The surface that this binder covers runs across several helices of a type III secretion protein from Pseudomonadota. Leucines and a tyrosine line its middle, charged side chains border it, and a tryptophan marks a pocket at one end. Our starting minibinder has 63 residues and meets this surface with its second and third helices, a loop and its tail.

The target sequence is: MRRVFNVIDRGIANSPTNTETAPDNSIEAIQGTWAQALRCDFGRTRDAMLCRLAETTQELAHQYPNDAKVLLWNGIVLTGYAKSLGGLCALQFQAHAKASLERAIALAPNDGAAYLYLGLLYDHSPAAPYGFGDENIARSLLEQGLKLTLNSAEQLRRA

The starting binder is: MKTLEEYFENFKPTDMKDLVERLSELIEEYKEENGGDPEDVTEDEIIELLYKRLKYFWKNSPF

A model of the two together, with the target as the first chain:
Amino acid sequence: MRRVFNVIDRGIANSPTNTETAPDNSIEAIQGTWAQALRCDFGRTRDAMLCRLAETTQELAHQYPNDAKVLLWNGIVLTGYAKSLGGLCALQFQAHAKASLERAIALAPNDGAAYLYLGLLYDHSPAAPYGFGDENIARSLLEQGLKLTLNSAEQLRRA
Amino acid sequence: MKTLEEYFENFKPTDMKDLVERLSELIEEYKEENGGDPEDVTEDEIIELLYKRLKYFWKNSPF
Repeated sequence: MRRVFNVIDRGIANSPTNTETAPDNSIEAIQGTWAQALRCDFGRTRDAMLCRLAETTQELAHQYPNDAKVLLWNGIVLTGYAKSLGGLCALQFQAHAKASLERAIALAPNDGAAYLYLGLLYDHSPAAPYGFGDENIARSLLEQGLKLTLNSAEQLRRA
Repeated sequence: MKTLEEYFENFKPTDMKDLVERLSELIEEYKEENGGDPEDVTEDEIIELLYKRLKYFWKNSPF
């Protein structure tokens, strides 16, 4: 197997590249816990799952700041956690989710998922000055995200 | 004849990616059952329906 990195220059460590990606099983665990939270009927158990999941995704996003999938899932989880908190407490987590999703889009502009969740944030957040809510921006993001996602699903069906 | 909205009423996806993959299947089933040429349902109509369904899902999600 051939490495993508230039590993020939091993004489001196260049520590702050931040090009590393999270292990696939880390993302799969987040996705699994998220799906469990969506199906959970017990509010206290669900809120505890979201709280721990938000801690995990924030730590992962700090550790892998240029991994688009990590940034996507951090944005998704923080969106759900903010919704579970509600009220004014949610506003800072909505802002953090927005930033994470914007970075995910910048890194992977053809992945529709980040557009979908960012659109949901613009639809749900209070309008200025308390939040960043805007129905027109929300609609544009959701339409773009749906178009990108439907194109990907169509390509899968053709195979 | 059922509408696309009626097909979606009992659909409760676990995440957004699963929703879109399943929606492609549901749209094809709808077209076949309703005697429609697949071209009878425009992309804009699909996008509008999915937009409404995503907002409904998010508003009514447990969190």

Every structure and binding outcome here comes from a computational prediction, and none from measurement. We compare each mutant with the incumbent, the best design so far, and mutations are always in the binder.

## Mutant 1: position 28

We begin with Glu28 to Phe in helix 2, where the glutamate lies against target Arg157 and forms a salt bridge with it. Computed binding holds level, so we keep the starting design. The ring finds no lasting partner, and the salt bridge appears dispensable.

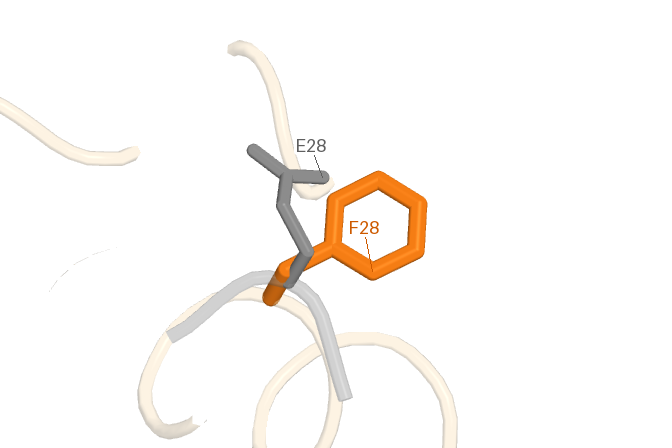
Glu28 to Phe, with the old side chain gray and the new one orange; target residues, blue in close-ups, are too distant to appear here. In every panel, a dashed line is a polar contact in that particular model; some don't hold up in repeat predictions, and the text doesn't count them.

## Mutant 2: positions 14, 62 and 63

Next come Thr14 to Ser, Pro62 to Thr and Phe63 to Gln. Loop residue Thr14 touches target Arg39. In the tail, Pro62 meets target Leu38 and Arg46, while Phe63 occupies the target pocket of Trp34, Ala37, Leu38, Arg46, Leu50 and Gly80.

Computed binding goes down, and the binder cannot be placed reliably. A looser, more polar tail may be responsible, but we cannot separate the mutations.

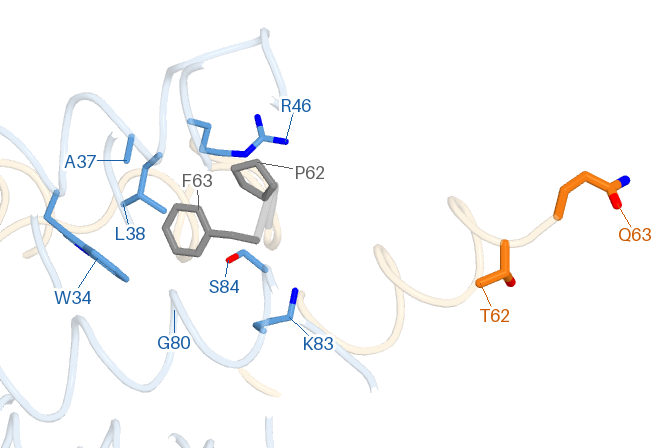
Phe63 to Gln and Pro62 to Thr, overlaid on the incumbent's pose near target Trp34, Leu38 and Arg46.

## Mutant 3: positions 14 and 54

Thr14 to Tyr changes the neighbor of target Arg39, and Leu54 to Glu changes a helix 3 residue that grazes target Leu116, Leu120 and Leu142. The pair lowers computed binding and leaves the pose uncertain. Burying a carboxylate among leucines is probably costly, though the tyrosine could contribute.

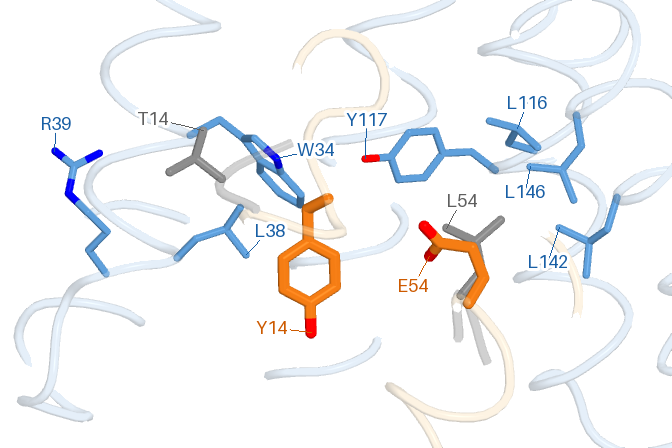
Thr14 to Tyr and Leu54 to Glu, overlaid on the incumbent's pose with target Arg39, Leu116 and Leu142.

## Mutant 4: positions 16 and 63

Met16 to Tyr alters a helix 2 contact with target Tyr117, and Phe63 to Val shrinks the pocket residue. Computed binding stays about the same. Tyr16 still meets target Tyr117, and valine still reaches target Trp34, Leu38, Arg46 and Leu50, so both seem adequate substitutes.

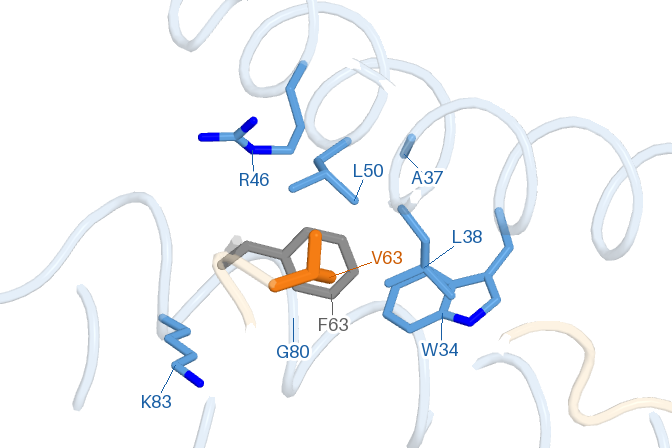
Phe63 to Val among target Trp34, Leu38, Arg46 and Leu50.

## Mutant 5: position 28

Glu28 to Asp shortens the acid paired with target Arg157. We see no real change in computed binding. Aspartate preserves both the packing and the salt bridge, which probably explains the tie.

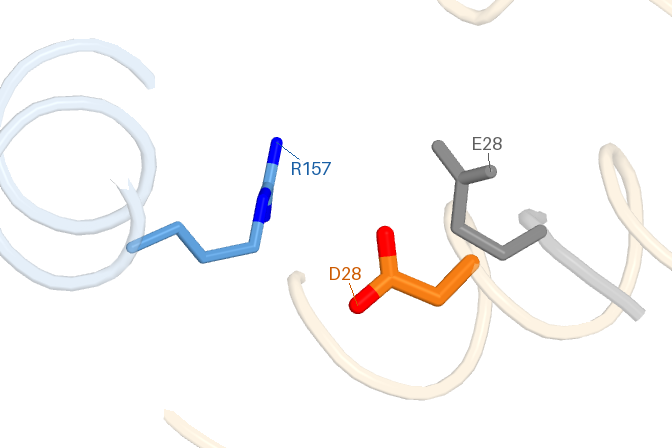
Glu28 to Asp beside target Arg157.

## Mutant 6: position 63

Now Phe63 to Val comes alone, removing the ring from beside target Trp34 and Leu50. Computed binding is essentially unchanged. Valine retains most pocket contacts, although the binder shifts and its Met16 leaves target Tyr117. The pocket apparently does not require an aromatic ring.

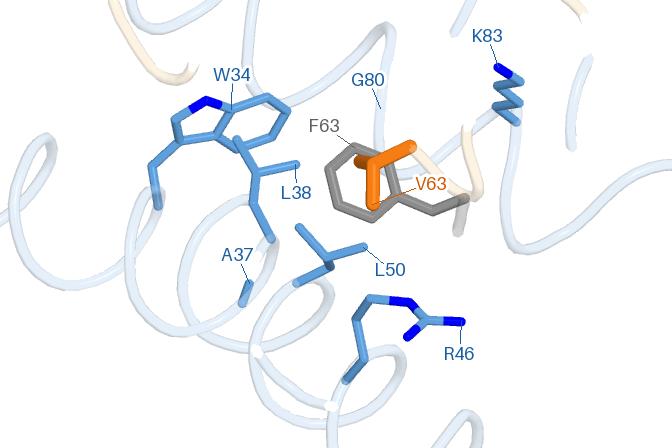
Phe63 to Val with target Trp34, Ala37, Leu50 and Gly80.

## Mutant 7: position 55

Lys55 to Leu replaces a helix 3 lysine that rests on target Asp123 and pairs with its charge. Computed binding goes up, and this mutant becomes the incumbent.

Leu55 settles against target Leu142, and binder Ile47 picks up target Leu150. Covering nonpolar surface is probably worth more here than a salt bridge that must compete with water.

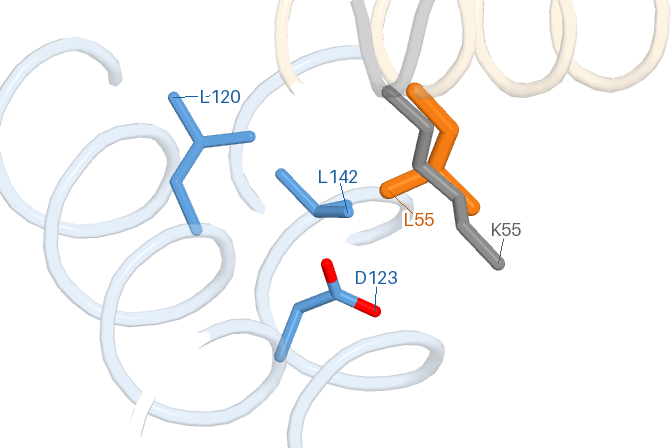
Lys55 to Leu near target Leu120, Asp123 and Leu142.

## Mutant 8: position 63

With Leu55 in place, Phe63 to Ala cuts the side chain spanning the target's Trp34 pocket to a methyl group. Down goes computed binding. Alanine touches only target Gly80, suggesting that this design needs the pocket contacts that valine could largely supply.

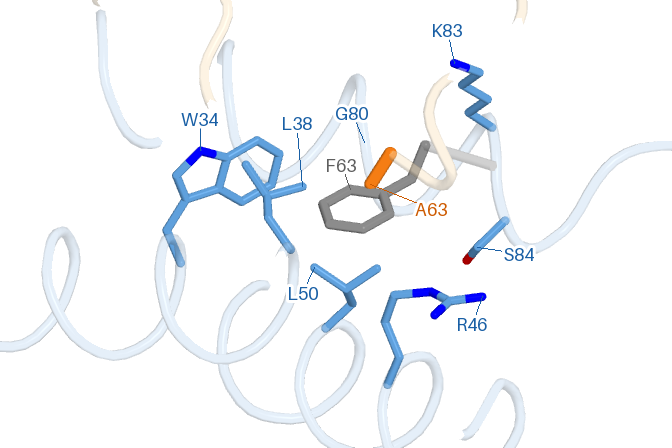
Phe63 to Ala with target Trp34, Leu38, Leu50 and Gly80.

## Mutant 9: positions 32 and 43

Here we have Glu32 to Asp and Glu43 to Tyr. Glu32, in helix 2, has no consistent target partner, and Glu43, in helix 3, brushes target Leu150 and Asn151. Computed binding falls sharply.

Tyr43 lies on target Leu150 and hydrogen-bonds to Glu154, but binder Ile47 loses its hold on that leucine. Asp32 stays out of contact. The tyrosine may disturb existing packing, though the contacts hardly explain so large a drop.

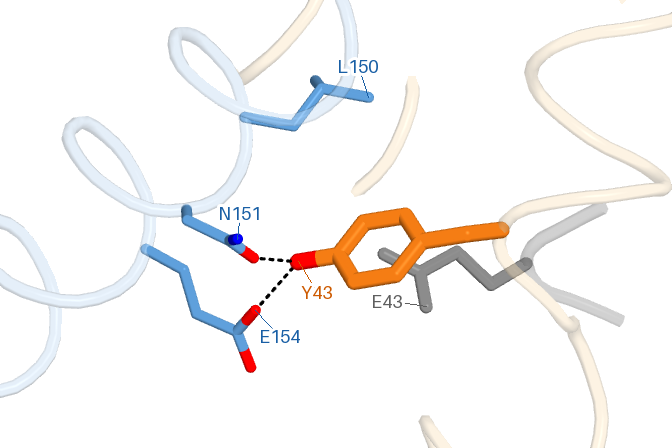
Glu43 to Tyr beside target Leu150, Asn151 and Glu154.

## Mutant 10: positions 17, 32 and 59

This mutant combines Lys17 to Leu, Glu32 to Asp and Lys59 to Arg. The first two sites, in helix 2, make no stable target contact, while Lys59 in helix 3 skims target Lys83 and Asp123. Computed binding remains level, and the incumbent stays.

Leu17 reaches target Trp73 and Ile76, and Arg59 forms a salt bridge with target Asp123. Added contacts evidently need not bring a gain.

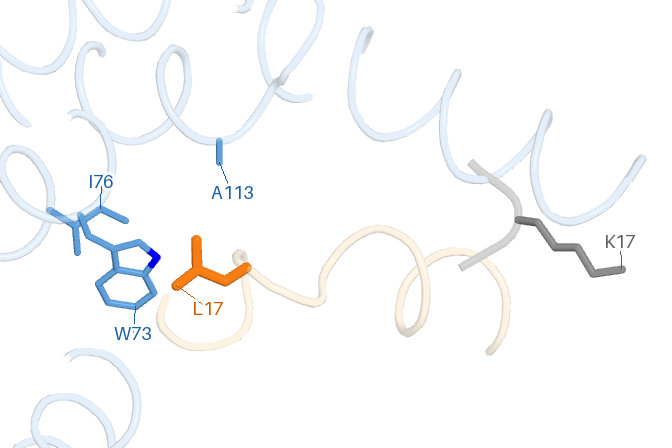
Lys17 to Leu near target Trp73, Ile76 and Ala113, with the old binder overlaid on the new pose.

## Mutant 11: position 43

Glu43 to Tyr now appears alone, at the site bordering target Leu150 and Asn151. Computed binding goes down, although the ring rests on Leu150. The contacts give no clear cause; perhaps this edge suits a charged, solvated side chain. The milder drop suggests that Asp32 adds to the loss in mutant 9.

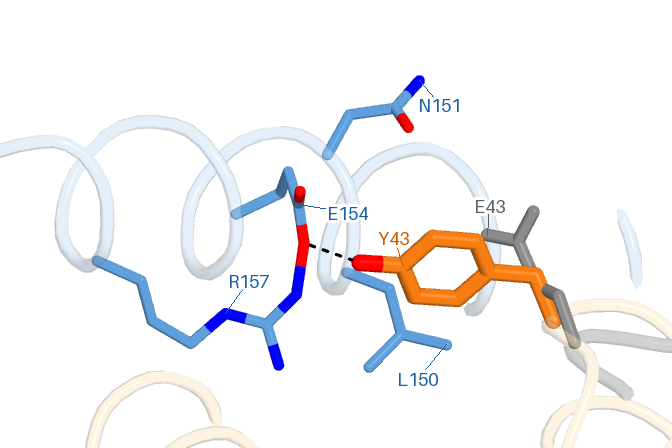
Glu43 to Tyr with target Leu150, Asn151, Glu154 and Arg157.

## Mutant 12: positions 13, 48 and 55

Consider Pro13 to Lys, Glu48 to Asp and Leu55 to Val. The loop proline has no regular target contact, Glu48 in helix 3 pairs with target Arg139, and Leu55 leans on target Leu142. Together they bring computed binding down.

The pose moves, Asp48 keeps the salt bridge, and Lys13 finds no partner. Val55 only grazes target Asp123 and Leu142, so it may be too short, although losing the rigid proline could also matter.

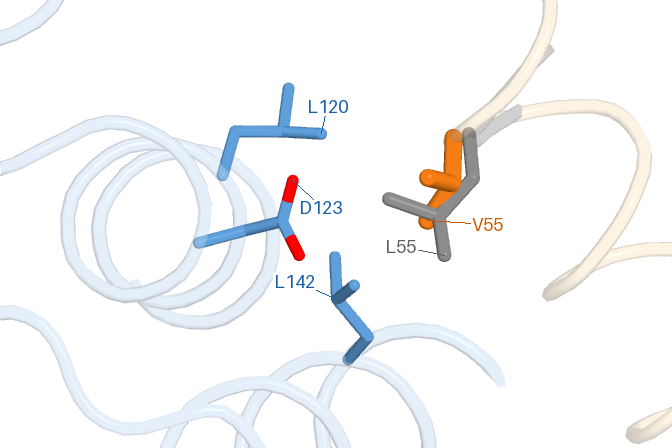
Leu55 to Val near target Leu120, Asp123 and Leu142.

## Mutant 13: positions 17, 24 and 59

Lys17 to Leu and Lys59 to Arg return, joined by Ser24 to Ile in helix 2. Neither Lys17 nor Ser24 engages the target consistently, and Lys59 just reaches target Lys83 and Asp123. Computed binding rises, and we carry all three forward.

Leu17 now lies on target Ala113 and Tyr117, Ile24 covers target Thr149 and Leu150, and Arg59 pairs with target Asp123. Binder Val20 and Leu54 also gain packing. Ile24 plausibly helps by extending the nonpolar face, but mutant 10 also differs at position 32, so that comparison does not isolate it.

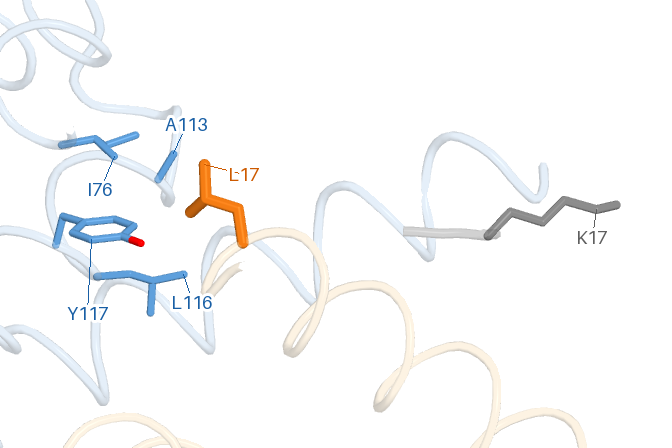
Lys17 to Leu near target Ala113, Leu116 and Tyr117, with the old binder overlaid on the new pose.

## Mutant 14: positions 48, 54 and 63

We turn to Glu48 to Asp, Leu54 to Glu and Phe63 to Met. The old residues contact, respectively, the target's Arg139, Leu120 and Trp34 pocket. Computed binding drops steeply, and no dependable pose emerges. As in mutant 3, a charge at position 54 is the likely culprit, though neither mutant tests it alone.

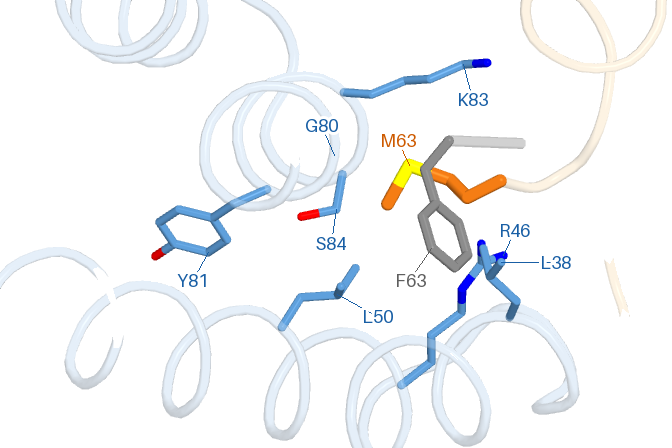
Phe63 to Met with target Leu38, Arg46, Leu50 and Tyr81.

## Mutant 15: position 28

Glu28 to Phe is tried on the current incumbent, where the glutamate touches target Arg157 without a salt bridge. Computed binding goes up, and Phe28 is kept.

The ring sits against target Leu150, Ala153, Glu154 and Arg157, while binder Glu32 forms a salt bridge with that arginine. Why does this differ from mutant 1? The intervening mutations, perhaps Ile24 one turn away, may seat helix 2 so that the ring can reach the target.

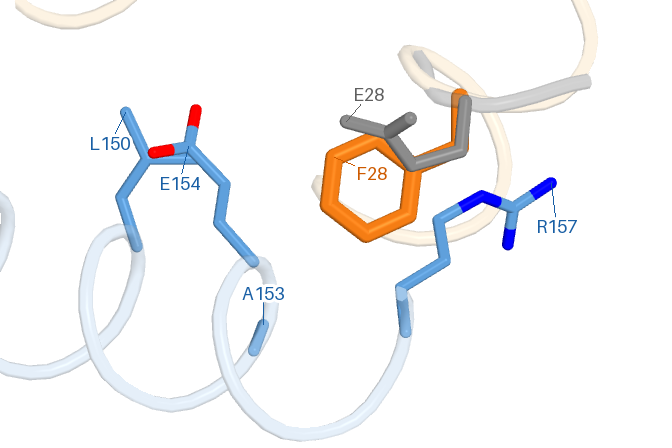
Glu28 to Phe with target Leu150, Ala153, Glu154 and Arg157.

## Mutant 16: positions 14 and 63

Thr14 to Glu accompanies Phe63 to Ala. The threonine now only brushes target Leu38, while the phenylalanine still fills its pocket. The result is a rise in computed binding, and both mutations join the incumbent.

Glu14 lightly touches target Ala35, Leu38 and Arg39, and Ala63 meets only target Gly80. These contacts do not explain the gain. Glutamate may be attracted to Arg39, and the added packing along helix 2 may make the pocket less necessary than in mutant 8.

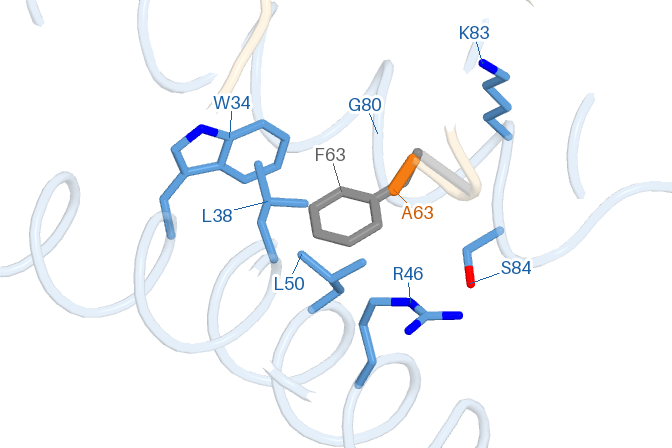
Phe63 to Ala among target Trp34, Arg46, Leu50 and Gly80.

## Mutant 17: position 32

Glu32 to Asp shortens the acid that now pairs with target Arg157. Computed binding holds steady, so Glu32 stays. Aspartate makes the same salt bridge, suggesting that either length serves here.

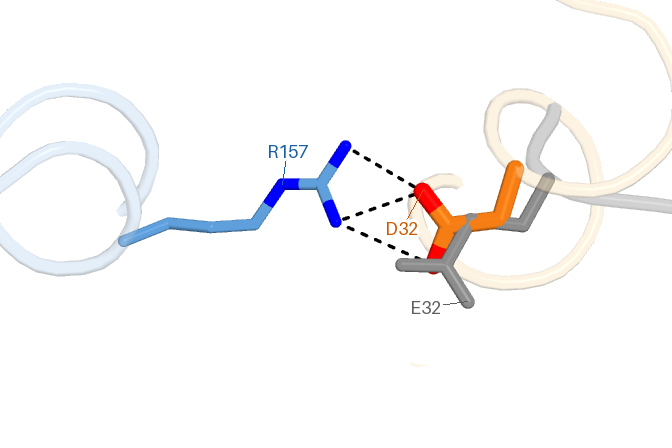
Glu32 to Asp beside target Arg157.

## What the target wants

The best design is mutant 16, whose computed binding is far above the start and whose interface is predicted with confidence. It carries Thr14 to Glu, Lys17 to Leu, Ser24 to Ile, Glu28 to Phe, Lys55 to Leu, Lys59 to Arg and Phe63 to Ala.

Its sequence is: MKTLEEYFENFKPEDMLDLVERLIELIFEYKEENGGDPEDVTEDEIIELLYKRLLYFWRNSPA

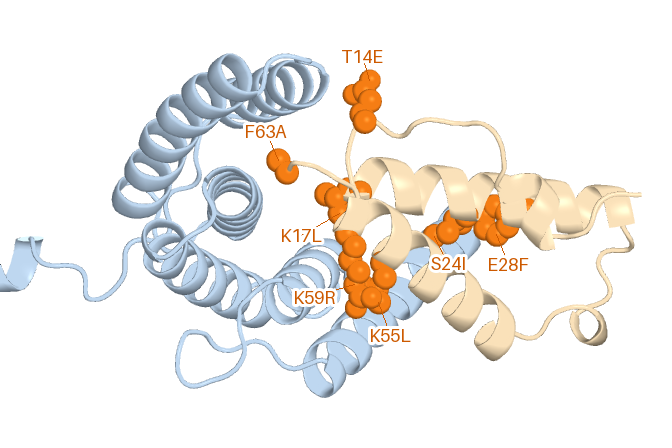
The final complex, with the target pale blue, the binder pale orange and side chains that differ from the start as orange spheres.

The predictions favor a broad nonpolar face on two binder helices. On helix 2, Met16, Leu17, Val20 and Ile24 cover the target surface from Tyr117 to Leu150, and a ring at position 28 helps in the design that has this face. On helix 3, Ile47, Leu50, Tyr51, Leu54 and Leu55 cover target Leu120, Leu142 and Leu146, while binder Trp58 lies among target Thr79, Lys83, Leu120 and His124.

Around that face, the favored design has complementary charges: acids at binder positions 32 and 48 for target Arg157 and Arg139, and arginine at 59 for target Asp123. Position 63 depends on context, with phenylalanine or valine serving early and alanine succeeding only later, alongside Glu14. The predictions argue against tyrosine at 43 and, less directly, against a charge at 54, a shorter side chain than leucine at 55, or a more polar tail.